Mutations in a nanobody designed against bacterial UDP-glucose 4-epimerase

Target sequence: MDKKRLSATVAAKKVIEQLRCAHGELIFHQSGGCCDGSMPMCFKKDDFIIGSRDVCLGEVHGCKFFMAPDQYSYYENMTICLDIVEGRGSSFSLEIPLGVRFMAVSSVTN

Starting nanobody (both chains are numbered sequentially): QVKLEESGGGLVQAGRSLRLSCAASEHDSPIYAMGWFRQAPGKERESVAVIFIYSRGKSYADSVKGRFTISRDNAKKTLYLQMNSLKPEDTAVYYCAAQYRYFNDDLSWGQGTQVTVSS

This is the structural model for those sequences.
């Protein structure tokens, strides 16, 4: 089934490939907050336990993308494009040591 | 409300060792990663070490690899940072941080503990 809901920019795909080479299989998980205040976290597949009520939105560049159920309710009518921005955050997401952050850019679908 | 409480900081001479501890108090969501950050005067806060609770995977900043060891006592829910071969450039306020499942990329932070390494 086509997963038009999820996409990634060229820059984000390059970072995903770099992280996959260094760490193996990856996943994305987005929880907490809503709208512009929430950013997806990237982890090694084995470092993160998927919650029983987490929603899988599909795959982006070969990585499964999960949302906490309350996050899903905020995004149910949106498409998500995964992008990269510069800046060092204070988190345990795998891209942070590279000096960048993953960012979910959402758009309302008609 | 999540509370993190650091201890073990102090003044030590270069080349010596120090062990930091961090106790996590009550919370509604399970912790899946804990770690240490540090901030020297006039610098941005930087990651030092992280441990993932379930996989037990560990990661370190390049500047501390081989000298610092992160560990966690799961029974006591206490995080440790063993700091060996300390250097003056390790002088900073050290912060314990925890990632809870439903806090997204917002870490829970402790109040910090000062580590000062004299030459």
């Amino acid at each position: 089934m086509d997963k038009k809901r999820l996409s990634a920019t060229v820059a984000a795909k390059k970072v995903i490939e770099q992280l996959r080479c260094a760490h193996g299989e990856l996943i994305f998980h987005q929880s907490g907050g809503c709208c512009d205040g929430s950013m997806p976290m990237c982890f090694k597949k084995d470092d993160f336990i998927i919650g029983s009520r987490d929603v899988c939105l599909g795959e982006v560049h070969g990585c499964k993308f999960f949302m906490a159920p309350d996050q899903y309710s905020y995004y149910e009518n949106m498409t998500i494009c995964l992008d990269i921005v510069e800046g060092r955050g204070s988190s345990f997401s795998l891209e942070i040591p590279l000096g960048v952050r993953f960012m979910a850019v959402s758009s309302v679908t008609n | 409300q999540v509370k993190l409480e650091e201890s073990g900081g102090g003044l030590v001479q270069a080349g010596r060792s120090l062990r930091l501890s961090c106790a996590a108090s009550e919370h509604d969501s399970p912790i899946y990663a804990m770690g240490w950050f540090r901030q020297a005067p006039g610098k941005e806060r930087e990651s030092v070490a992280v441990i993932f609770i379930y996989s037990r995977g560990k990661s370190y900043a390049d500047s501390v690899k081989g000298r610092f060891t992160i560990s966690r006592d799961n029974a006591k829910k206490t995080l440790y940072l063993q700091m060996n071969s300390l250097k003056p450039e390790d002088t900073a306020v050290y912060y314990c941080a925890a990632q809870y499942r439903y806090f997204n990329d917002d870490l829970s932070w402790g109040q910090g503990t000062q580590v000062t390494v004299s030459s």

All structures and effects described here are computed predictions, not measurements.

Mutant 1. R101S+Y102R registers as a possible no-op for predicted affinity against the starting design, the first reference. In CDR3, R101 hydrogen-bonds to target S31 and I49, lies against target F48 and forms a salt bridge with target D54, whereas S101 holds no stable contact. R102 gives up the tyrosine's contact with target A68 and takes over the S31 and D54 interactions. The pose shifts, and binder Y32 leaves target F43 and F48. The neighbouring arginine appears to compensate, but the reference is retained.

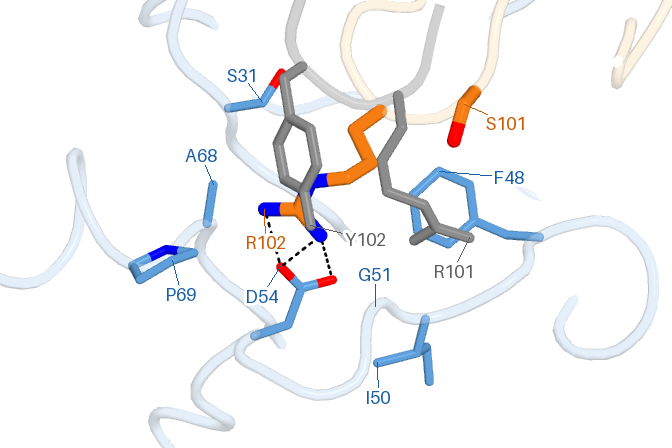
R101S+Y102R near target S31, F48 and D54, with old side chains in gray, new ones in orange and target residues in blue. Dashes in these pictures mark polar contacts in a single prediction; the text goes by what most predictions agree on, which may be fewer bonds.

Mutant 2. With N104Y+D105T in CDR3, predicted affinity holds steady. Y104 replaces hydrogen bonds to the backbone of target S31 and M39 with packing along target S31, G32 and G33. T105 only grazes target M39 and M41, whereas D105 rests on M41 and pairs with the binder's own R101. The added packing may offset the lost polar bonds. Neither mutation is kept.

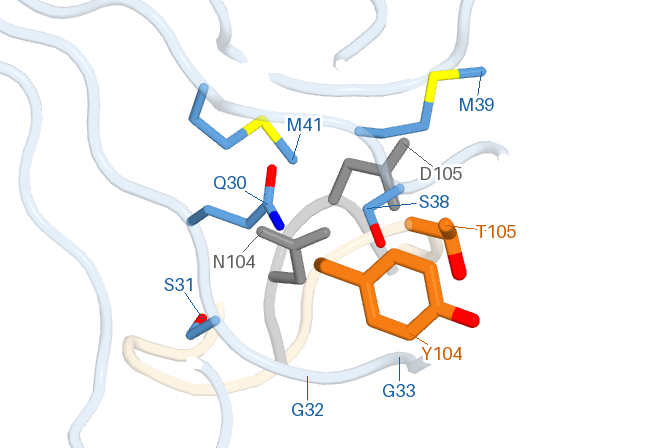
N104Y+D105T beside target S31, G32, G33, M39 and M41.

Mutant 3. Binding after V50F is predicted to be weaker. V50, in CDR2, sits against target F92, as do binder A33, F37, Q99 and L107. The mutant cannot be placed on the target with confidence, so its contacts are unknown. A second ring may simply not fit in this crowded spot, and valine stays.

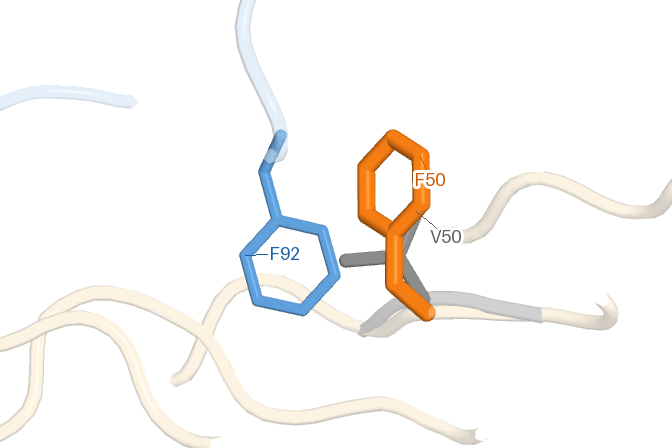
V50F and target F92, with the mutant laid onto the reference pose.

Mutant 4. Between the reference and the Y102G mutant, neither is predicted to be the better binder. The tyrosine's packing against target A68 gives way to faint contact with target S31, G32 and G33. Since the whole side chain can go, it probably contributes little in this pose. The reference is unchanged.

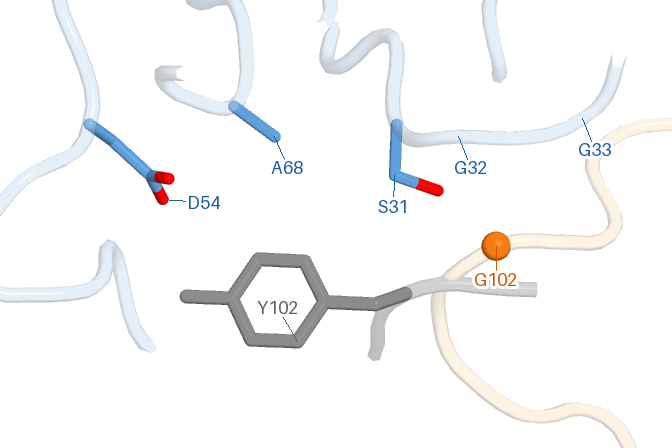
Y102G with target S31, G32, G33 and A68.

Mutant 5. Computed affinity after A97P+R101K is about level with that of the reference. Position 97, at the base of CDR3, only brushes target F92 as either residue. K101 preserves the contacts with target S31, F48 and D54, dropping the hydrogen bond to the target I49 backbone. A long, positively charged side chain seems sufficient here. The pair is not adopted.

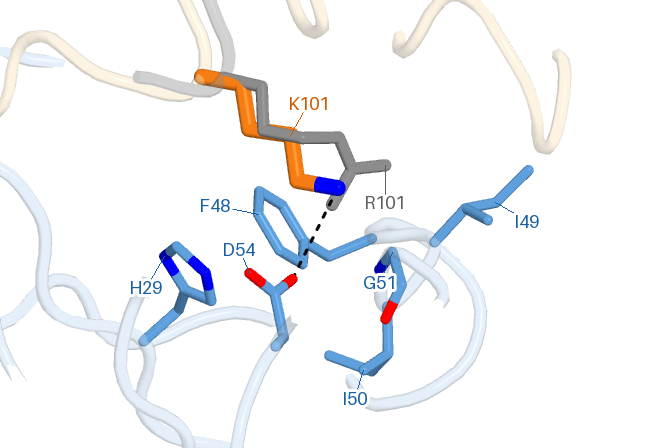
R101K among target F48, I49 and D54.

Mutant 6. Once F103R+D105P is introduced into CDR3, the modelled interaction is strengthened. F103 hardly reaches target S31, while R103 forms a salt bridge with target D54. P105 settles against target S31 and G37, replacing the aspartate's contact with target M41 and its internal link to R101. The pose shifts, bringing framework F37 to target S91 and framework E44 and E46 to target R88. Binder F52, S55 and R101 lose contacts with target F43, D47 and I49, respectively. Charge pairing and a stiffer loop may both help, though their effects are not separated. This mutant becomes the reference.

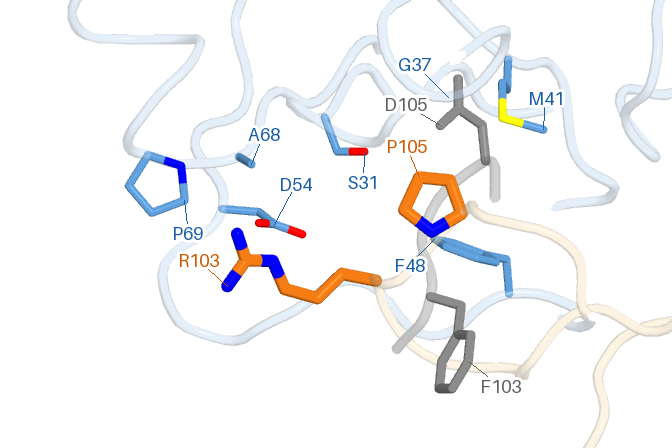
F103R+D105P near target S31, G37, M41 and D54, with the old binder laid onto the new pose.

Mutant 7. Y32W+D106E comes out as probably neutral for predicted affinity. In CDR1, W32 retains the tyrosine's packing against target F43 and F48 but not D47. In CDR3, D106 contacts target G33 and C34 and hydrogen-bonds to the C34 backbone, while the longer E106 finds no lasting partner. In a shifted pose, binder E46 loses its salt bridge to target R88, and binder F52 and S55 regain packing on target F43 and D47. These exchanges may cancel, and the reference stands.

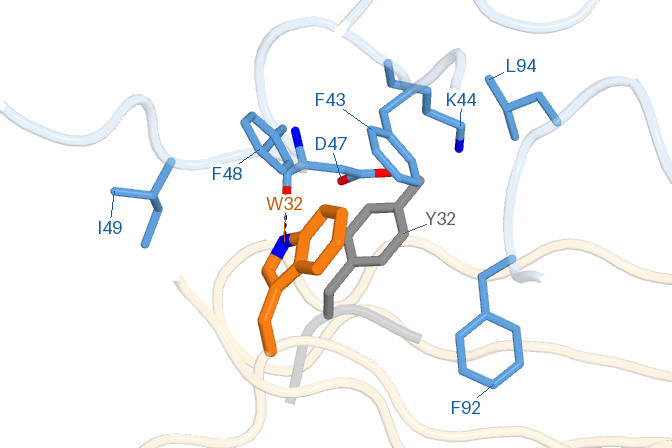
Y32W beside target F43, D47 and F48.

Mutant 8. When the binder is modified by Y54R+Y102Q, its predicted affinity rises. Binder position 54, in CDR2, skims target D47 before and after, with R54 also approaching target I49. Q102 turns the tyrosine's marginal contact with target F48 and I49 into packing on both and a hydrogen bond to the I49 backbone. Binder Y32, F37 and R101 each give up some packing. The slim, polar glutamine is the more visible improvement, but arginine may also suit the nearby acidic target residues. Both mutations enter the reference.

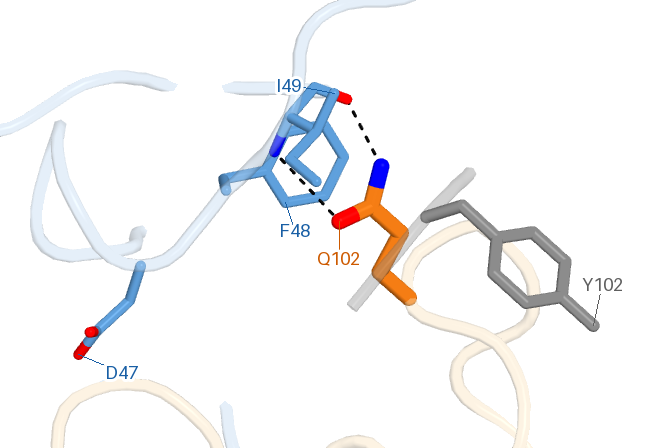
Y102Q alongside target D47, F48 and I49.

Mutant 9. Binding after V50E+Q102V is expected to be much weaker. E50 still meets target F92, but puts a carboxylate against a nonpolar ring, where shedding water is likely to be costly. The short, branched V102 keeps none of the glutamine's contacts with target F48 and I49, and the pose shifts. Either change could account for the loss, and both are discarded.

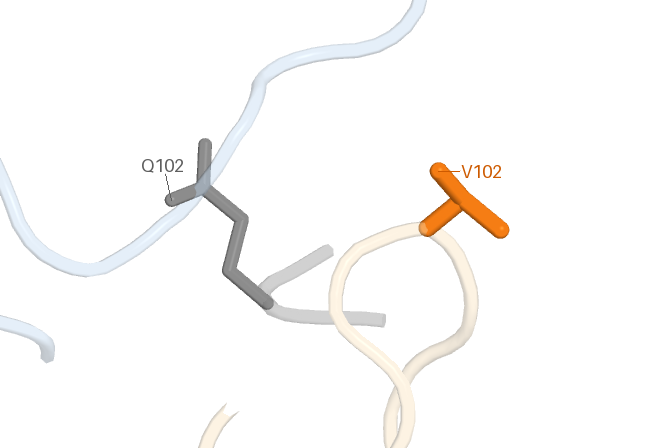
Q102V, with the old binder laid onto the new pose and no target residue close enough to be drawn.

Mutant 10. Of the reference and the S59G+L107I mutant, the better predicted binder is the reference. G59 removes slight CDR2 contacts with target H23, L94 and P97. In CDR3, L107 spans target S90, S91 and F92, whereas I107 misses S90. Binder P105 also leaves target M41, and new contacts from binder S55, A97 and Q102 do not make up the difference. Leucine's shape may fit this loop better, or glycine may loosen CDR2. Neither is kept.

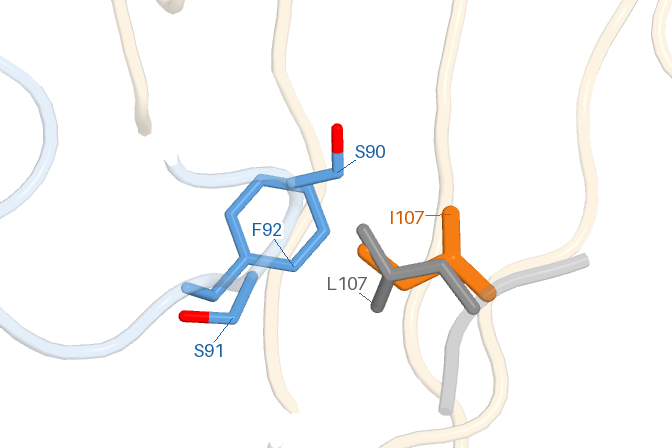
L107I against target S90, S91 and F92.

Mutant 11. Predicted affinity after R54F+R103K stands far below that of the reference. Binder F54 packs against target I49, which the arginine only skims. K103 keeps the backbone hydrogen bond to target S31 and the salt bridge to target D54, but loses the packing on target F48. Arginine's flat guanidinium group may suit that ring, and the charge removed from CDR2 may matter too, but the contacts hardly explain so large a fall. Both arginines stay.

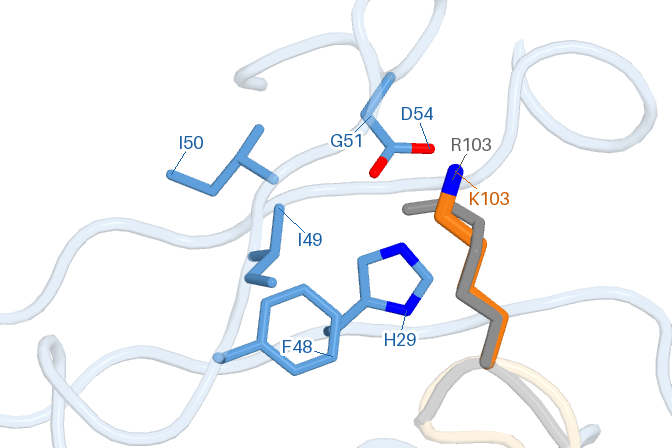
R103K near target F48, I49 and D54.

Mutant 12. Once R54Y+K58Y is made in CDR2, the predicted interaction is undermined. The restored Y54 rests on target I49, and Y58 loses the lysine's light touch on target H23. Binder Y32 and F52 disengage from target F43 and L94, respectively. Again an aromatic residue at binder position 54 accompanies a loss, which may reflect the removal of positive charge near target D46 and D47. K58Y could also be responsible, and the reference is retained.

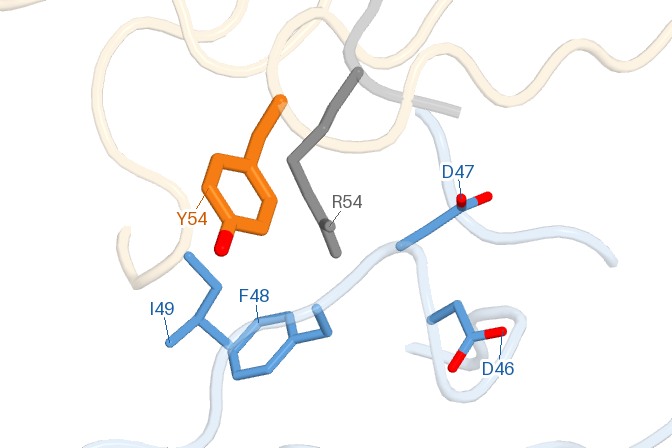
R54Y beside target D46, D47 and I49.

Mutant 13. S59T+L107F signals a possible loss of predicted affinity. T59 makes firmer contact with target H23, while F107 covers target S91 and F92 but, like isoleucine, misses S90. Binder S55 and A97 gain contacts, but Q102 loses its packing on target I49 and R103 its hydrogen bond to target S31. The larger ring may displace CDR3, although threonine's share is unknown. The pair is dropped.

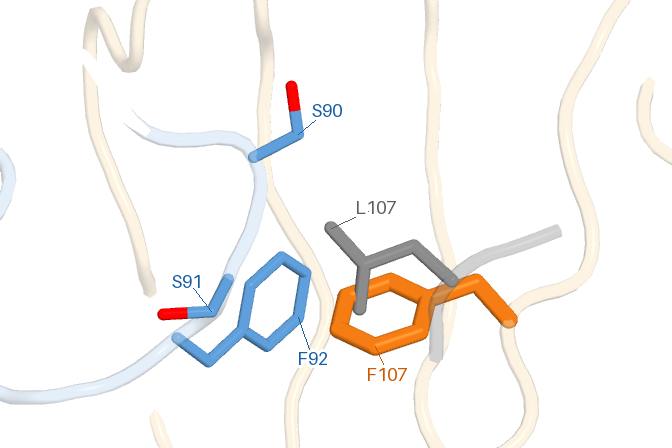
L107F against target S90, S91 and F92.

Mutant 14. With S55G+L107S, the binder's computed affinity falls sharply. G55, in CDR2, still hydrogen-bonds to target D47, now through its backbone. S107 scarcely reaches target F92 and abandons S90 and S91, and binder P105 leaves target M41. Binder F37 and R54 pick up packing on target G89 and I49. Lost hydrophobic cover over target F92 is a likely cause, though the mutations are not tested apart. The reference stands.

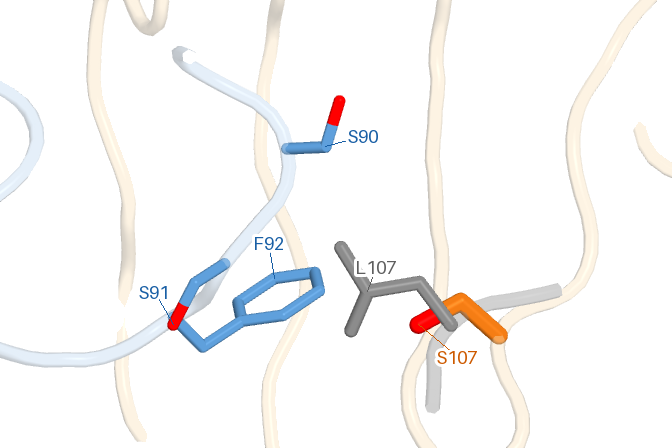
L107S with target S90, S91 and F92.

Mutant 15. Binding after Y32N is predicted to be weaker. N32 keeps the tyrosine's hydrogen bond to the backbone of target D47 but loses its packing on target F43 and D47. In CDR3, Q102 loses contacts with target F48 and I49, and R103 its bond to target S31. The ring thus seems to matter more than the hydrogen bond, perhaps also by supporting CDR3. Asparagine is not adopted.

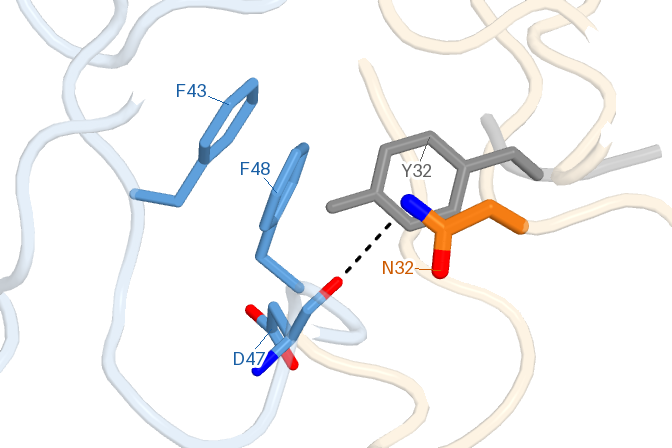
Y32N near target F43, D47 and F48.

Mutant 16. Comparing the A97P+Q102M mutant with the reference, the predictions favor neither. P97 again makes only glancing contact with target F92. M102 gives up the hydrogen bond to target I49 but packs against target F43, F48 and I49, and binder R103 gains contact with target H29. Nonpolar packing from a flexible side chain apparently can replace the polar bond. The reference is unchanged.

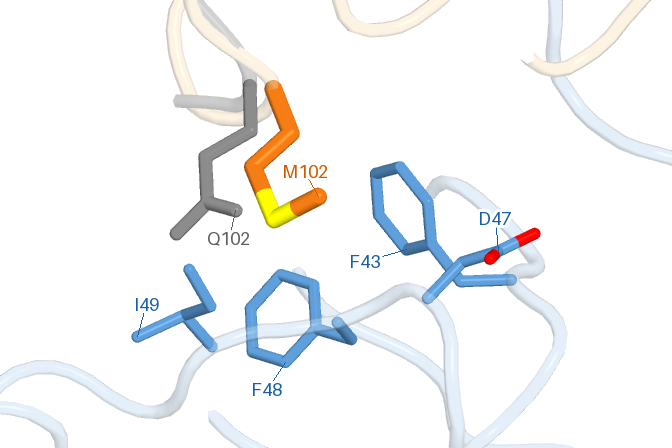
Q102M among target F43, F48 and I49.

Mutant 17. Predicted affinity after Y32F stands above that of the reference. Removing the hydroxyl ends the hydrogen bond to the target D47 backbone but preserves packing on target F43 and D47. Binder R54 gains packing on target I49, S55 a backbone hydrogen bond to target D47, and R103 contact with target H29. Together with Y32N, this suggests that the ring is the useful part, and that its neighbours settle better without the hydroxyl. This mutant becomes the reference.

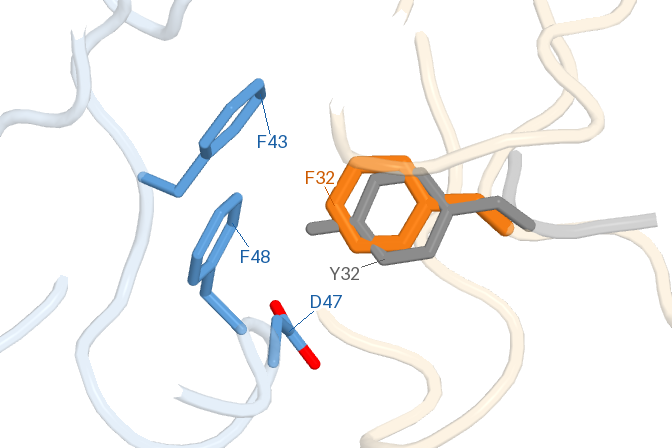
Y32F beside target F43, D47 and F48.

Mutant 18. Once Q102R+R103Y is made, the modelled interaction is severely weakened. R102 keeps the packing and hydrogen bond at target I49 but loses target F48. Y103 retains target H29 and S31, giving up F48, the bond to I49 and the salt bridge with target D54. Unlike in mutant 1, R102 does not take over that salt bridge, so the charge probably helps only where it reaches the aspartate. Both mutations are discarded.

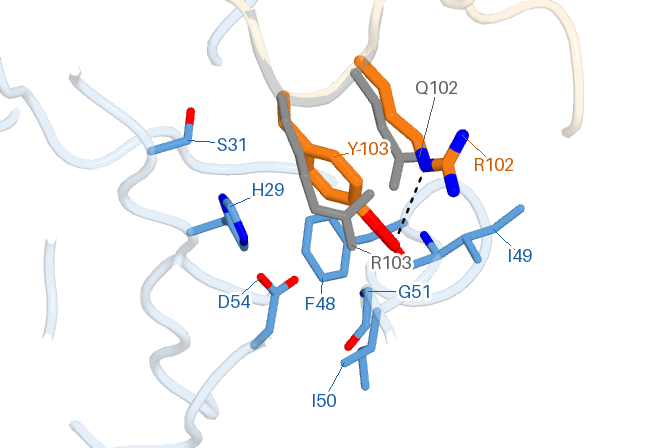
Q102R+R103Y near target H29, S31, F48, I49 and D54.

Mutant 19. When the binder carries R54A+R103Y, its expected affinity falls. A54 loses the arginine's hydrogen bond to the target D46 backbone and its packing on target I49, and binder S55 loses its backbone bond to target D47. Y103 is well engaged here, packing against target H29, F48, D54 and A68 and hydrogen-bonding to target S31, G51 and D54, while binder D106 gains contact with target C34. These neutral contacts apparently cannot repay the loss of both arginines, and the reference is retained.

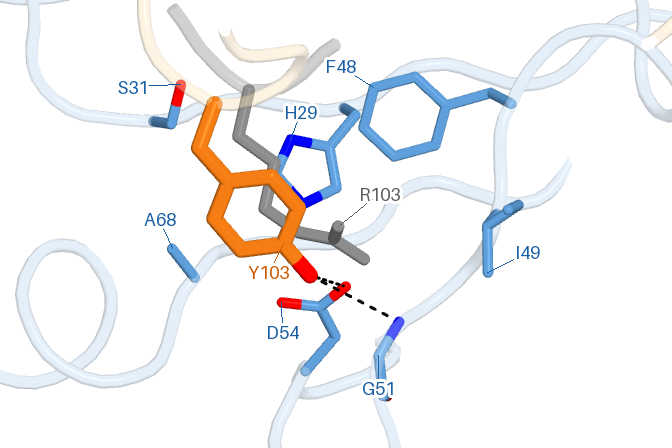
R103Y among target H29, S31, F48, G51, D54 and A68.

The best design overall is mutant 17, which carries Y32F+Y54R+Y102Q+F103R+D105P. It has a confidently modelled interface and is predicted to bind far better than the starting nanobody.

Final sequence: QVKLEESGGGLVQAGRSLRLSCAASEHDSPIFAMGWFRQAPGKERESVAVIFIRSRGKSYADSVKGRFTISRDNAKKTLYLQMNSLKPEDTAVYYCAAQYRQRNPDLSWGQGTQVTVSS

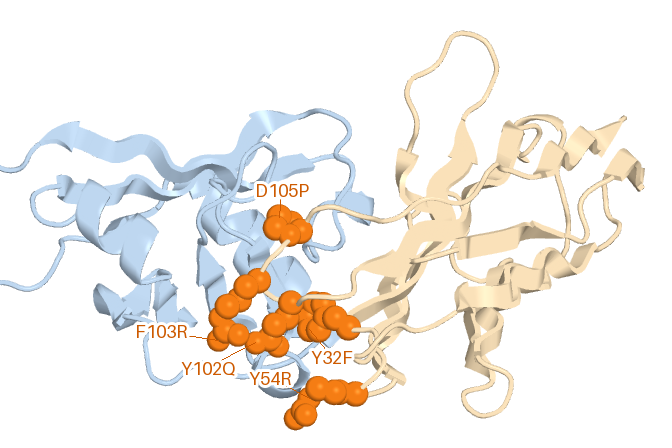
The final complex, with the target in pale blue, the binder in pale orange and side chains that differ from the start as orange spheres.

The predictions favor a close, largely nonpolar enclosure of target F92 and its neighbours S90 and S91, formed by binder A33, F37, V50, F52, Q99, L107 and W109. Within it, position 50 does best as valine, with phenylalanine and glutamate both appearing in poorer mutants. Position 107 does best as leucine, although isoleucine, phenylalanine and serine are each tested only alongside another mutation.

Against target F43 and D47, the predictions favor phenylalanine at binder position 32, ahead of tyrosine and the small polar asparagine. Target F48 and I49 suit a flexible, uncharged side chain at binder position 102, either glutamine or methionine, while valine and arginine there accompany large losses in the later poses. Proline at binder position 105, resting on target M41, arrives with one of the gains.

The acidic parts of the target appear to want positive charge within reach: binder R103 paired with target D54, and binder R54 near target D46 and D47, with S55 hydrogen-bonding to D47. Every mutant that replaces either arginine is predicted to bind less well, though always with a second mutation present. The predictions therefore favor keeping both, and avoiding aromatic replacements even where they add packing.